# Substitutions in a minibinder directed at the thioesterase PaaI

The starting design is a 93-residue minibinder that rests its first helix, two strands and adjoining loops against a largely β-stranded surface of hydroxyphenylacetyl-CoA thioesterase PaaI from Actinomycetes. All structures and effects on binding described here are computed, not measured.

Target sequence: MTTPTLPPATQDLLTRDHCARTNGITVHEAGPGYSLLSMTVRPDMLNSHGICHGGLIFLLADTALAYAANDGAVPTVSTGASILYLSPARPGDTLTAACRATHQGPKAGVYDVTVTAQDNTTIATFRGQSLRTGSVTRDR

Starting design: SVVVPVLNSAEALVAFRLARRLLEERLGAKVTGPGFVTEGGRLVGLEIFPRPPGVEDDDDSEEAREARAETAERAEDVAREVEAALAERRRAQ

Here is the predicted structure of the unmutated complex.
């Protein structure tokens, strides 16, 4: 298996994404309107019930939106999101987030993220909105 | 869009990478997505949304319609190739 080279814009974001790095989030694919990320659930991510903290599942999904929305043209930020938790994630699970754009306008984008565990269980569904914070630069 | 059946998210990643490369190399097609296809709360497939190069969604010219039709037809071919590659990987394990 060969690992493809991520786009330069994605690599630039990764160099500054301390939160993703600290939480072991891996970006496998990213480009305009799409991303695929993963995160393995560590024992220090568990809530009081012994399952992955919902805030970290949200972080994974929101990070997936960020990489799908930031194509290197202008800074883009999340402006709202909702998440529905469908099944618990347990220690040792590898969670995969698949993000797709459902709307990409000049200022705002809307993204759906589905988070699944390695056994195919759907962990969460997420919808978020992004906002471009400057002038759009044409993608190289 | 096209759907590739997958056994799990690891296969979905392989499928996406291969499909995206084949679509880009053969057609110059861009991809918006992937989408996970779920049934009964379980992952069963990967949906891929290819777009022909240089064609806007609101372009209804004859050239745009032809480009979309060609992209859709080739994307079906790509999906079949990806599905075959996944099946081969399963046998090699």
């Amino acid at each position: 298996m060969t690992t493809p080279t991520l786009p330069p814009a994605t690599q630039d974001l990764l160099t500054r994404d301390h939160c993703a790095r600290t939480n072991g989030i891996t970006v496998h694919e990213a480009g305009p309107g799409y991303s695929l990320l993963s995160m393995t659930v560590r024992p220090d991510m568990l809530n009081s019930h012994g399952i992955c903290h919902g805030g970290l599942i949200f972080l994974l999904a929101d990070t997936a939106l960020a990489y799908a929305a930031n194509d290197g043209a202008v800074p883009t930020v999340s402006t709202g999101a909702s998440i529905l938790y469908l099944s618990p994630a347990r220690p040792g699970d590898t969670l995969t987030a698949a993000c797709r754009a459902t709307h990409q306008g000049p200022k705002a984008g809307v993204y759906d993220v589905t988070v699944t565990a390695q056994d195919n269980t759907t962990i969460a569904t997420f919808r978020g909105q992004s906002l471009r914070t400057g002038s759009v630069t044409r993608d190289r | 869009s096209v759907v590739v059946p997958v056994l799990n998210s690891a296969e979905a990643l392989v499928a996406f990478r291969l499909a995206r490369r084949l679509l880009e190399e053969r057609l110059g097609a861009k991809v918006t997505g992937p989408g996970f296809v779920t049934e009964g709360g379980r992952l069963v497939g990967l949906e891929i949304f290819p777009r022909p190069p240089g064609v806007e969604d609101d372009d209804d010219s004859e050239e745009a319609r032809e480009a979309r039709a060609e992209t859709a037809e080739r994307a079906e071919d790509v999906a079949r190739e990806v599905e075959a590659a996944l099946a081969e990987r399963r046998r090699a394990q």

Along binder helix 1, S9 hydrogen-bonds to target T96, L13 lies against target H28, and F16 covers target E29, Y34 and L36. Binder R17 and R20 both form salt bridges with target E29. On binder strand 2, P34 and F36 sit on the target sheet, while F49 of strand 3 meets target R100. Binder L7, G41, R42 and L43 hydrogen-bond to the target loop spanning D119 to T122, mostly through their backbones.

Each candidate is made from the working design, meaning the best design up to that point.

## 1. F36N

Introduced into the working design, F36N produces a large predicted loss in binding. The binder's phenylalanine covers target L36, T96, A98, T114 and T116, a patch rich in methyl groups. Asparagine is smaller and polar, and probably cannot bury this surface. The candidate has no reliable placement on the target, and F36 stays.

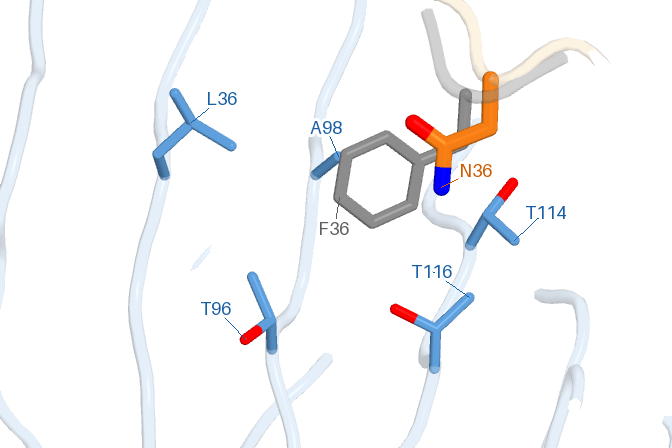
F36N beside target L36, T96, A98, T114 and T116, with the old side chain gray, the new one orange and target residues blue. Each close-up shows one of several predicted models, with close polar atoms joined by dashes; a bond that most other predictions lack is treated as absent in the text.

## 2. F36Q

With F36Q, affinity is predicted to fall sharply. Glutamine reaches farther than asparagine, yet the binding geometry again becomes uncertain. Together, the two amides suggest that extra length cannot replace a broad nonpolar face over this patch. The working design is unchanged.

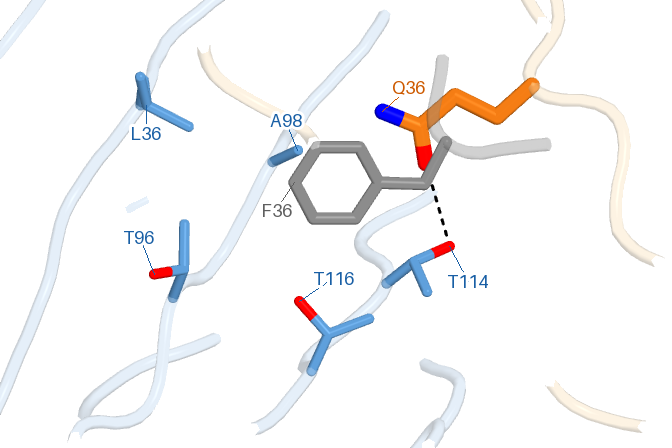
F36Q with target L36, T96, A98, T114 and T116.

## 3. G35Y/L43T

With G35Y/L43T, the binder is expected to bind far less tightly. Binder G35 only grazes target R100, whereas binder L43 lies against target N120 and hydrogen-bonds to it through the backbone. Tyrosine may crowd strand 2, or the β-branched threonine may disturb the loop contact. No dependable complex emerges and neither substitution is tested alone, so the cause remains open. Both are discarded.

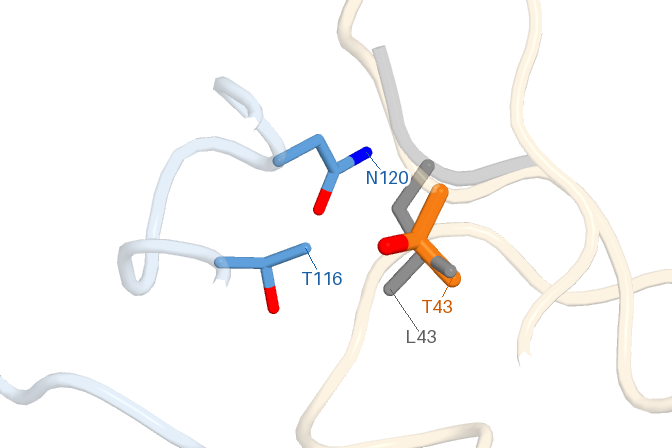
L43T, laid onto the earlier design's pose, with target T116 and N120.

## 4. S9P

According to the prediction, S9P makes the binder much better at holding the target. The serine's hydrogen bond to target T96 is lost, but proline stays in contact with T96 and also reaches target T116 and Q118. Its nonpolar ring plausibly suits the threonine methyl groups, and its restricted backbone may steady this early part of helix 1.

Elsewhere, binder R20 gains a hydrogen bond to target Y34, and binder R42 settles against target N120. This candidate becomes the working design.

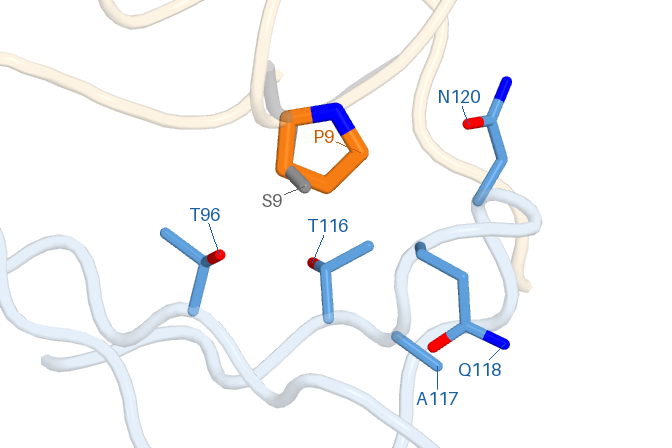
S9P among target T96, T116, A117, Q118 and N120.

## 5. R17M/F49Y

Versus the working design, R17M/F49Y is predicted to bind far worse. Methionine retains the contacts of binder R17 with target P4 and E29, but loses the touch on target T3, the salt bridge to E29 and the hydrogen bond to the backbone of target H28. Binder Y49 meets target R100 as phenylalanine does, and binder L13 gains contact with target L36. The lost polar bonds are the likelier cause, although the paired substitutions cannot be separated. Neither is kept.

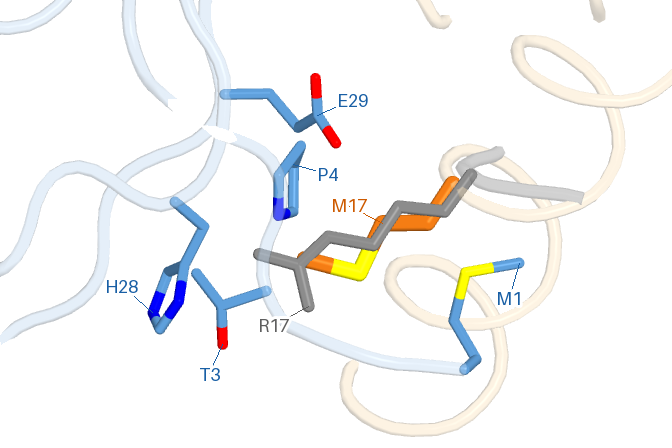
R17M with target M1, T3, P4, H28 and E29.

## 6. G35R

The G35R candidate's affinity is estimated to be higher than that of the working design. Glycine at this strand 2 position has no persistent target contact, and arginine only brushes target R100, which carries the same charge. The contacts do not explain the gain. One possibility is that replacing a flexible glycine stiffens the strand between binder P34 and F36. G35R is carried forward.

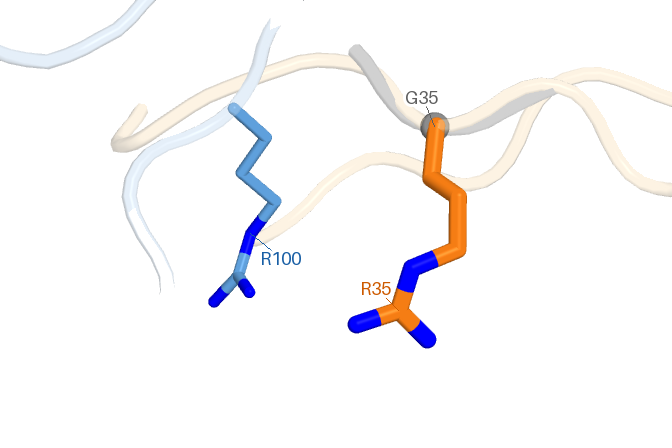
G35R beside target R100.

## 7. K30M

Introduced into the working design, K30M produces essentially no net change in computed binding. Neither lysine nor methionine at this strand 2 position engages the target consistently, which may be why removing the charge matters so little. Binder K30 is retained.

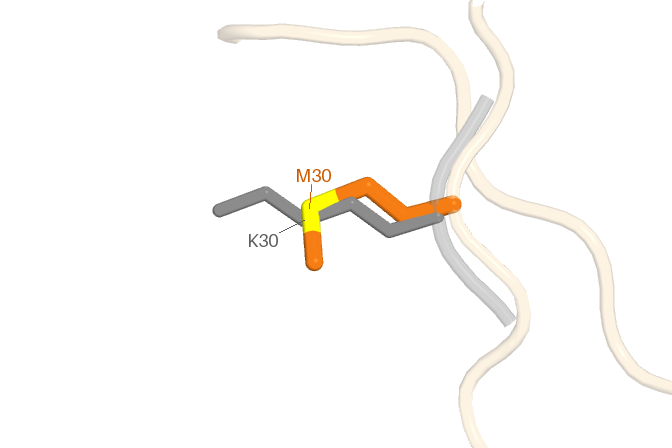
K30M, with no target residue near enough to be drawn.

## 8. T32Y

With T32Y, affinity is predicted to decrease. Threonine on binder strand 2 skims target P32, G33, Y34 and R100, while tyrosine keeps only a glancing contact with P32. The rigid aromatic ring apparently adds bulk without finding a surface to lie on. The substitution is dropped.

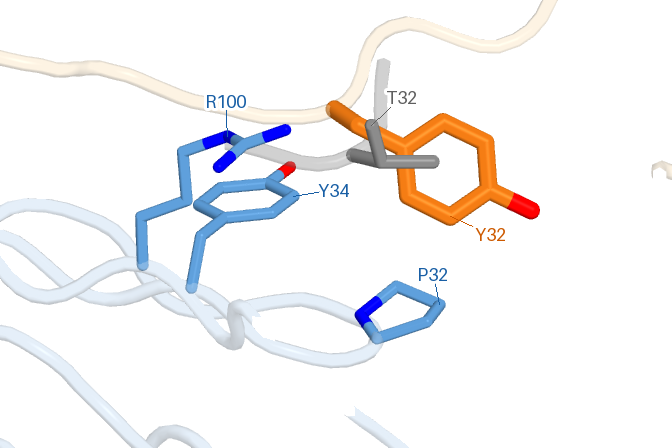
T32Y with target P32, Y34 and R100.

## 9. F16Y

With F16Y, the binder is expected to bind less tightly. The ring on helix 1 still meets target E29 and Y34 but loses target L36. The added hydroxyl may be awkward to bury, shifting the ring away from the leucine. New hydrogen bonds from binder T32 and the backbone of binder G33 to target R100 evidently do not compensate, and F16 stays.

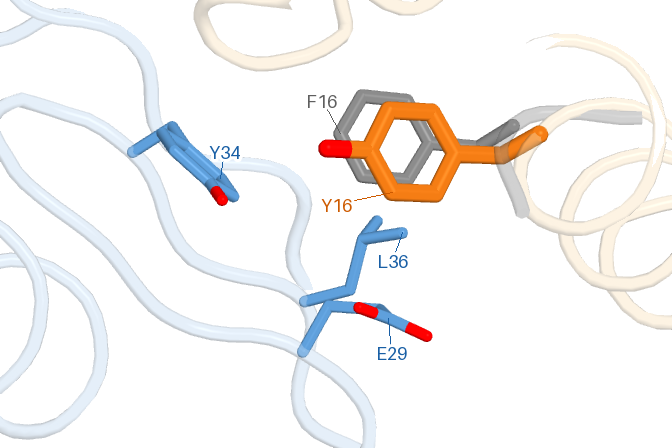
F16Y with target E29, Y34 and L36.

## 10. L13H/E56D

According to the prediction, L13H/E56D makes the binder much worse at holding the target. Binder L13 rests against target H28, whereas histidine makes only marginal contact with target H28, E29 and L36. Binder R17 also loses its hydrogen bond to the H28 backbone. Binder loop position 56 has no lasting target contact with either acid, so suspicion falls on the more polar residue at position 13, although its effect is not isolated. Both substitutions are set aside.

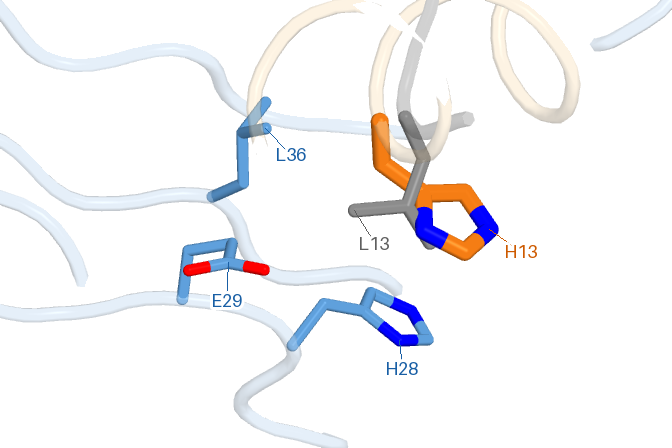
L13H with target H28, E29 and L36.

## 11. P34Y/E56A

Versus the working design, P34Y/E56A is modelled as binding far worse. Binder P34 fits against target Y34 and L36, while binder E56 makes no regular contact. The candidate cannot be positioned with confidence, so its contacts are unknown. Tyrosine may be too large for the space that proline fills, but a contribution from E56A cannot be excluded. Neither is adopted.

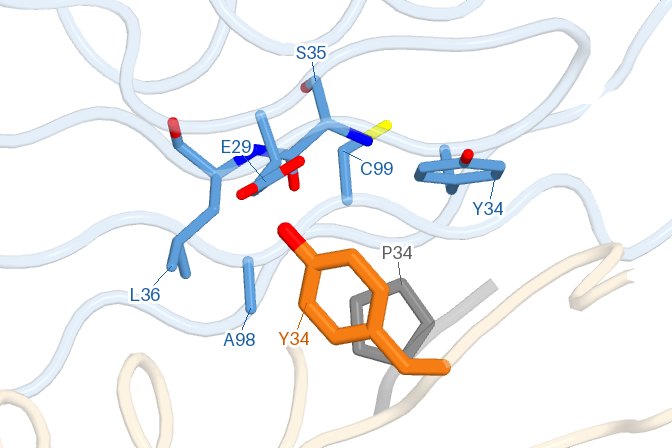
Binder P34Y among target E29, Y34, S35, L36, A98 and C99.

## 12. R20I

The R20I candidate's affinity is estimated to be far lower than that of the working design. From helix 1, arginine forms a salt bridge with target E29 and a hydrogen bond with target Y34. Isoleucine touches Y34 but can supply neither bond. This single substitution suggests that nonpolar contact is a poor exchange for a long, charged hydrogen-bond donor here. R20 remains.

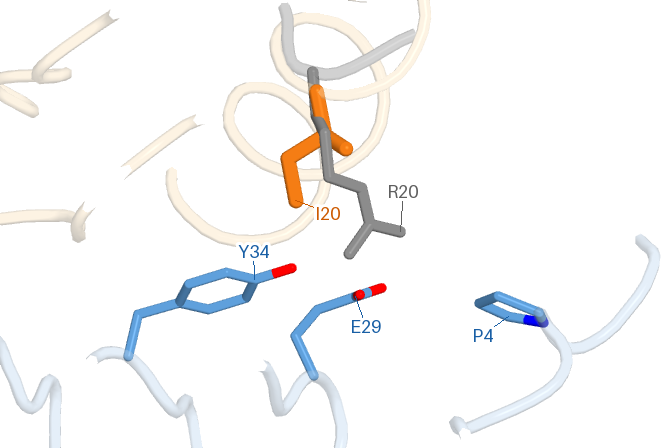
R20I with target P4, E29 and Y34.

## 13. G33Q

Introduced into the working design, G33Q produces a large loss in predicted binding. Binder G33 lightly contacts target Y34 and R100, and glutamine extends these faint contacts to target G33, A101 and Q104. Binder T32 also gains firmer contact with target Y34, as does binder R35 with target R100. The added contacts do not account for the loss; strand 2 may need glycine's small size or backbone freedom at this point. Glycine is kept.

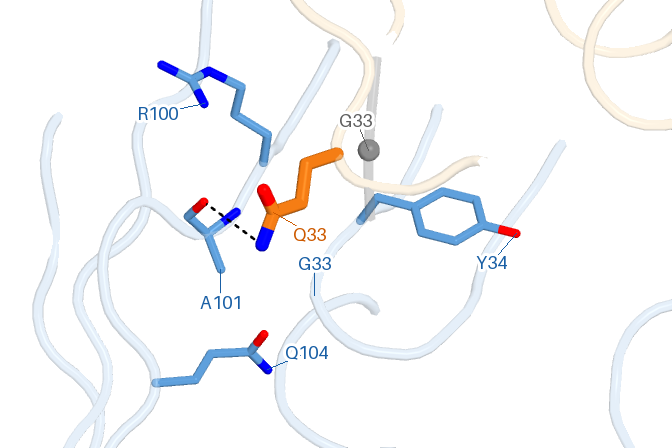
Binder G33Q with target G33, Y34, R100, A101 and Q104.

## 14. R17Y

With R17Y, affinity is predicted to drop steeply. Binder R17 lies along target P4 and E29, pairs with the E29 carboxylate and hydrogen-bonds to the backbone of target H28. Tyrosine lacks the positive charge, and the candidate yields no trustworthy bound arrangement. As with the candidate containing R17M, the result points to a need for arginine's polar interactions. R17 is retained.

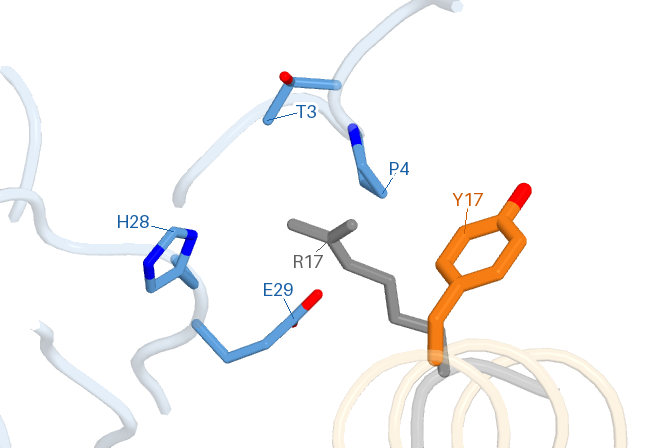
R17Y, laid onto the earlier design's pose, with target T3, P4, H28 and E29.

## 15. V3T/T32M

With V3T/T32M, the binder is expected to bind more tightly. Methionine replaces the scattered light contacts of binder T32 with definite packing against target P32. Its flexible, nonpolar chain may adapt to the proline ring in a way that tyrosine cannot. Position 3, on binder strand 1, has no sustained target contact before or after. T32M is thus the more evident explanation, but the gain belongs to the pair, and both enter the working design.

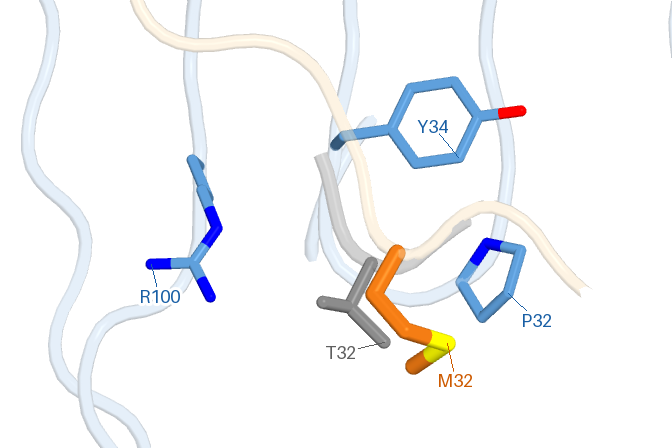
T32M with target P32, Y34 and R100.

## 16. F49D

According to the prediction, F49D makes the binder much worse at holding the target. Binder F49 lies against target R100, whereas aspartate scarcely reaches it despite the complementary charge. Binder E47 gains a salt bridge to R100, which is apparently not enough. An aromatic ring offers a broad surface to arginine's long chain and flat guanidinium group, and losing that surface probably explains the decline. F49 stays.

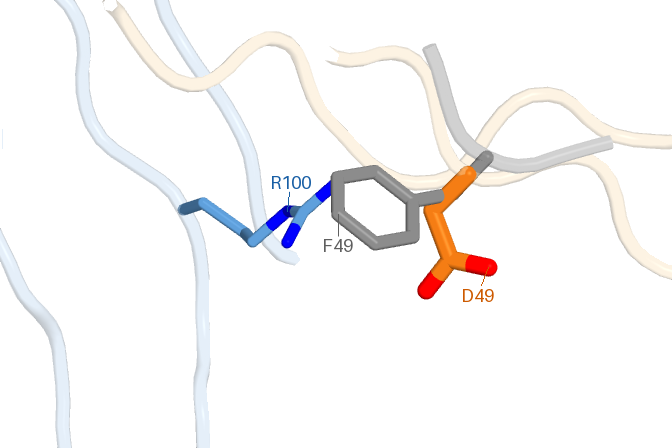
F49D beside target R100.

## The final design and the target's preferences

The best design overall is candidate 15, which carries V3T/S9P/T32M/G35R. It is predicted to bind far better than the starting design, and its interface is modelled with confidence.

Final design: SVTVPVLNPAEALVAFRLARRLLEERLGAKVMGPRFVTEGGRLVGLEIFPRPPGVEDDDDSEEAREARAETAERAEDVAREVEAALAERRRAQ

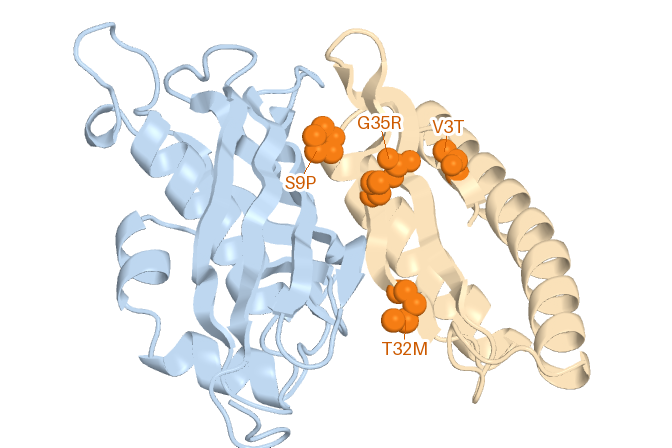
The whole final complex, with the target pale blue, the binder pale orange and the side chains changed by V3T/S9P/T32M/G35R as orange spheres.

The predictions favor a nonpolar center on the target sheet, with binder F36 over the methyl-rich patch around target L36, A98 and T116, and binder F16 and P34 against target Y34 and L36. Beside it, they favor arginines at binder positions 17 and 20, both paired with target E29, and leucine at position 13 against target H28. Backbone hydrogen bonds from binder L7, G41 and L43 to target N120 and T122 are present in both the starting and final designs.

Around this center, the preferred binder residues are proline at 9 against target T96 and T116, and an aromatic ring at 49 against target R100. Strand 2 fares best with glycine at 33, arginine at 35 and a flexible methionine at 32, the last tested only alongside V3T.

The predictions argue against amides at binder position 36, tyrosine at 16 or 32, glutamine at 33, aspartate at 49, and uncharged replacements for R17 or R20. L13H, P34Y, G35Y and L43T also warrant caution, although each appears only in a pair. Close-fitting side chains that preserve the salt bridges to target E29 appear to serve better than added polar contacts gained at the cost of packing.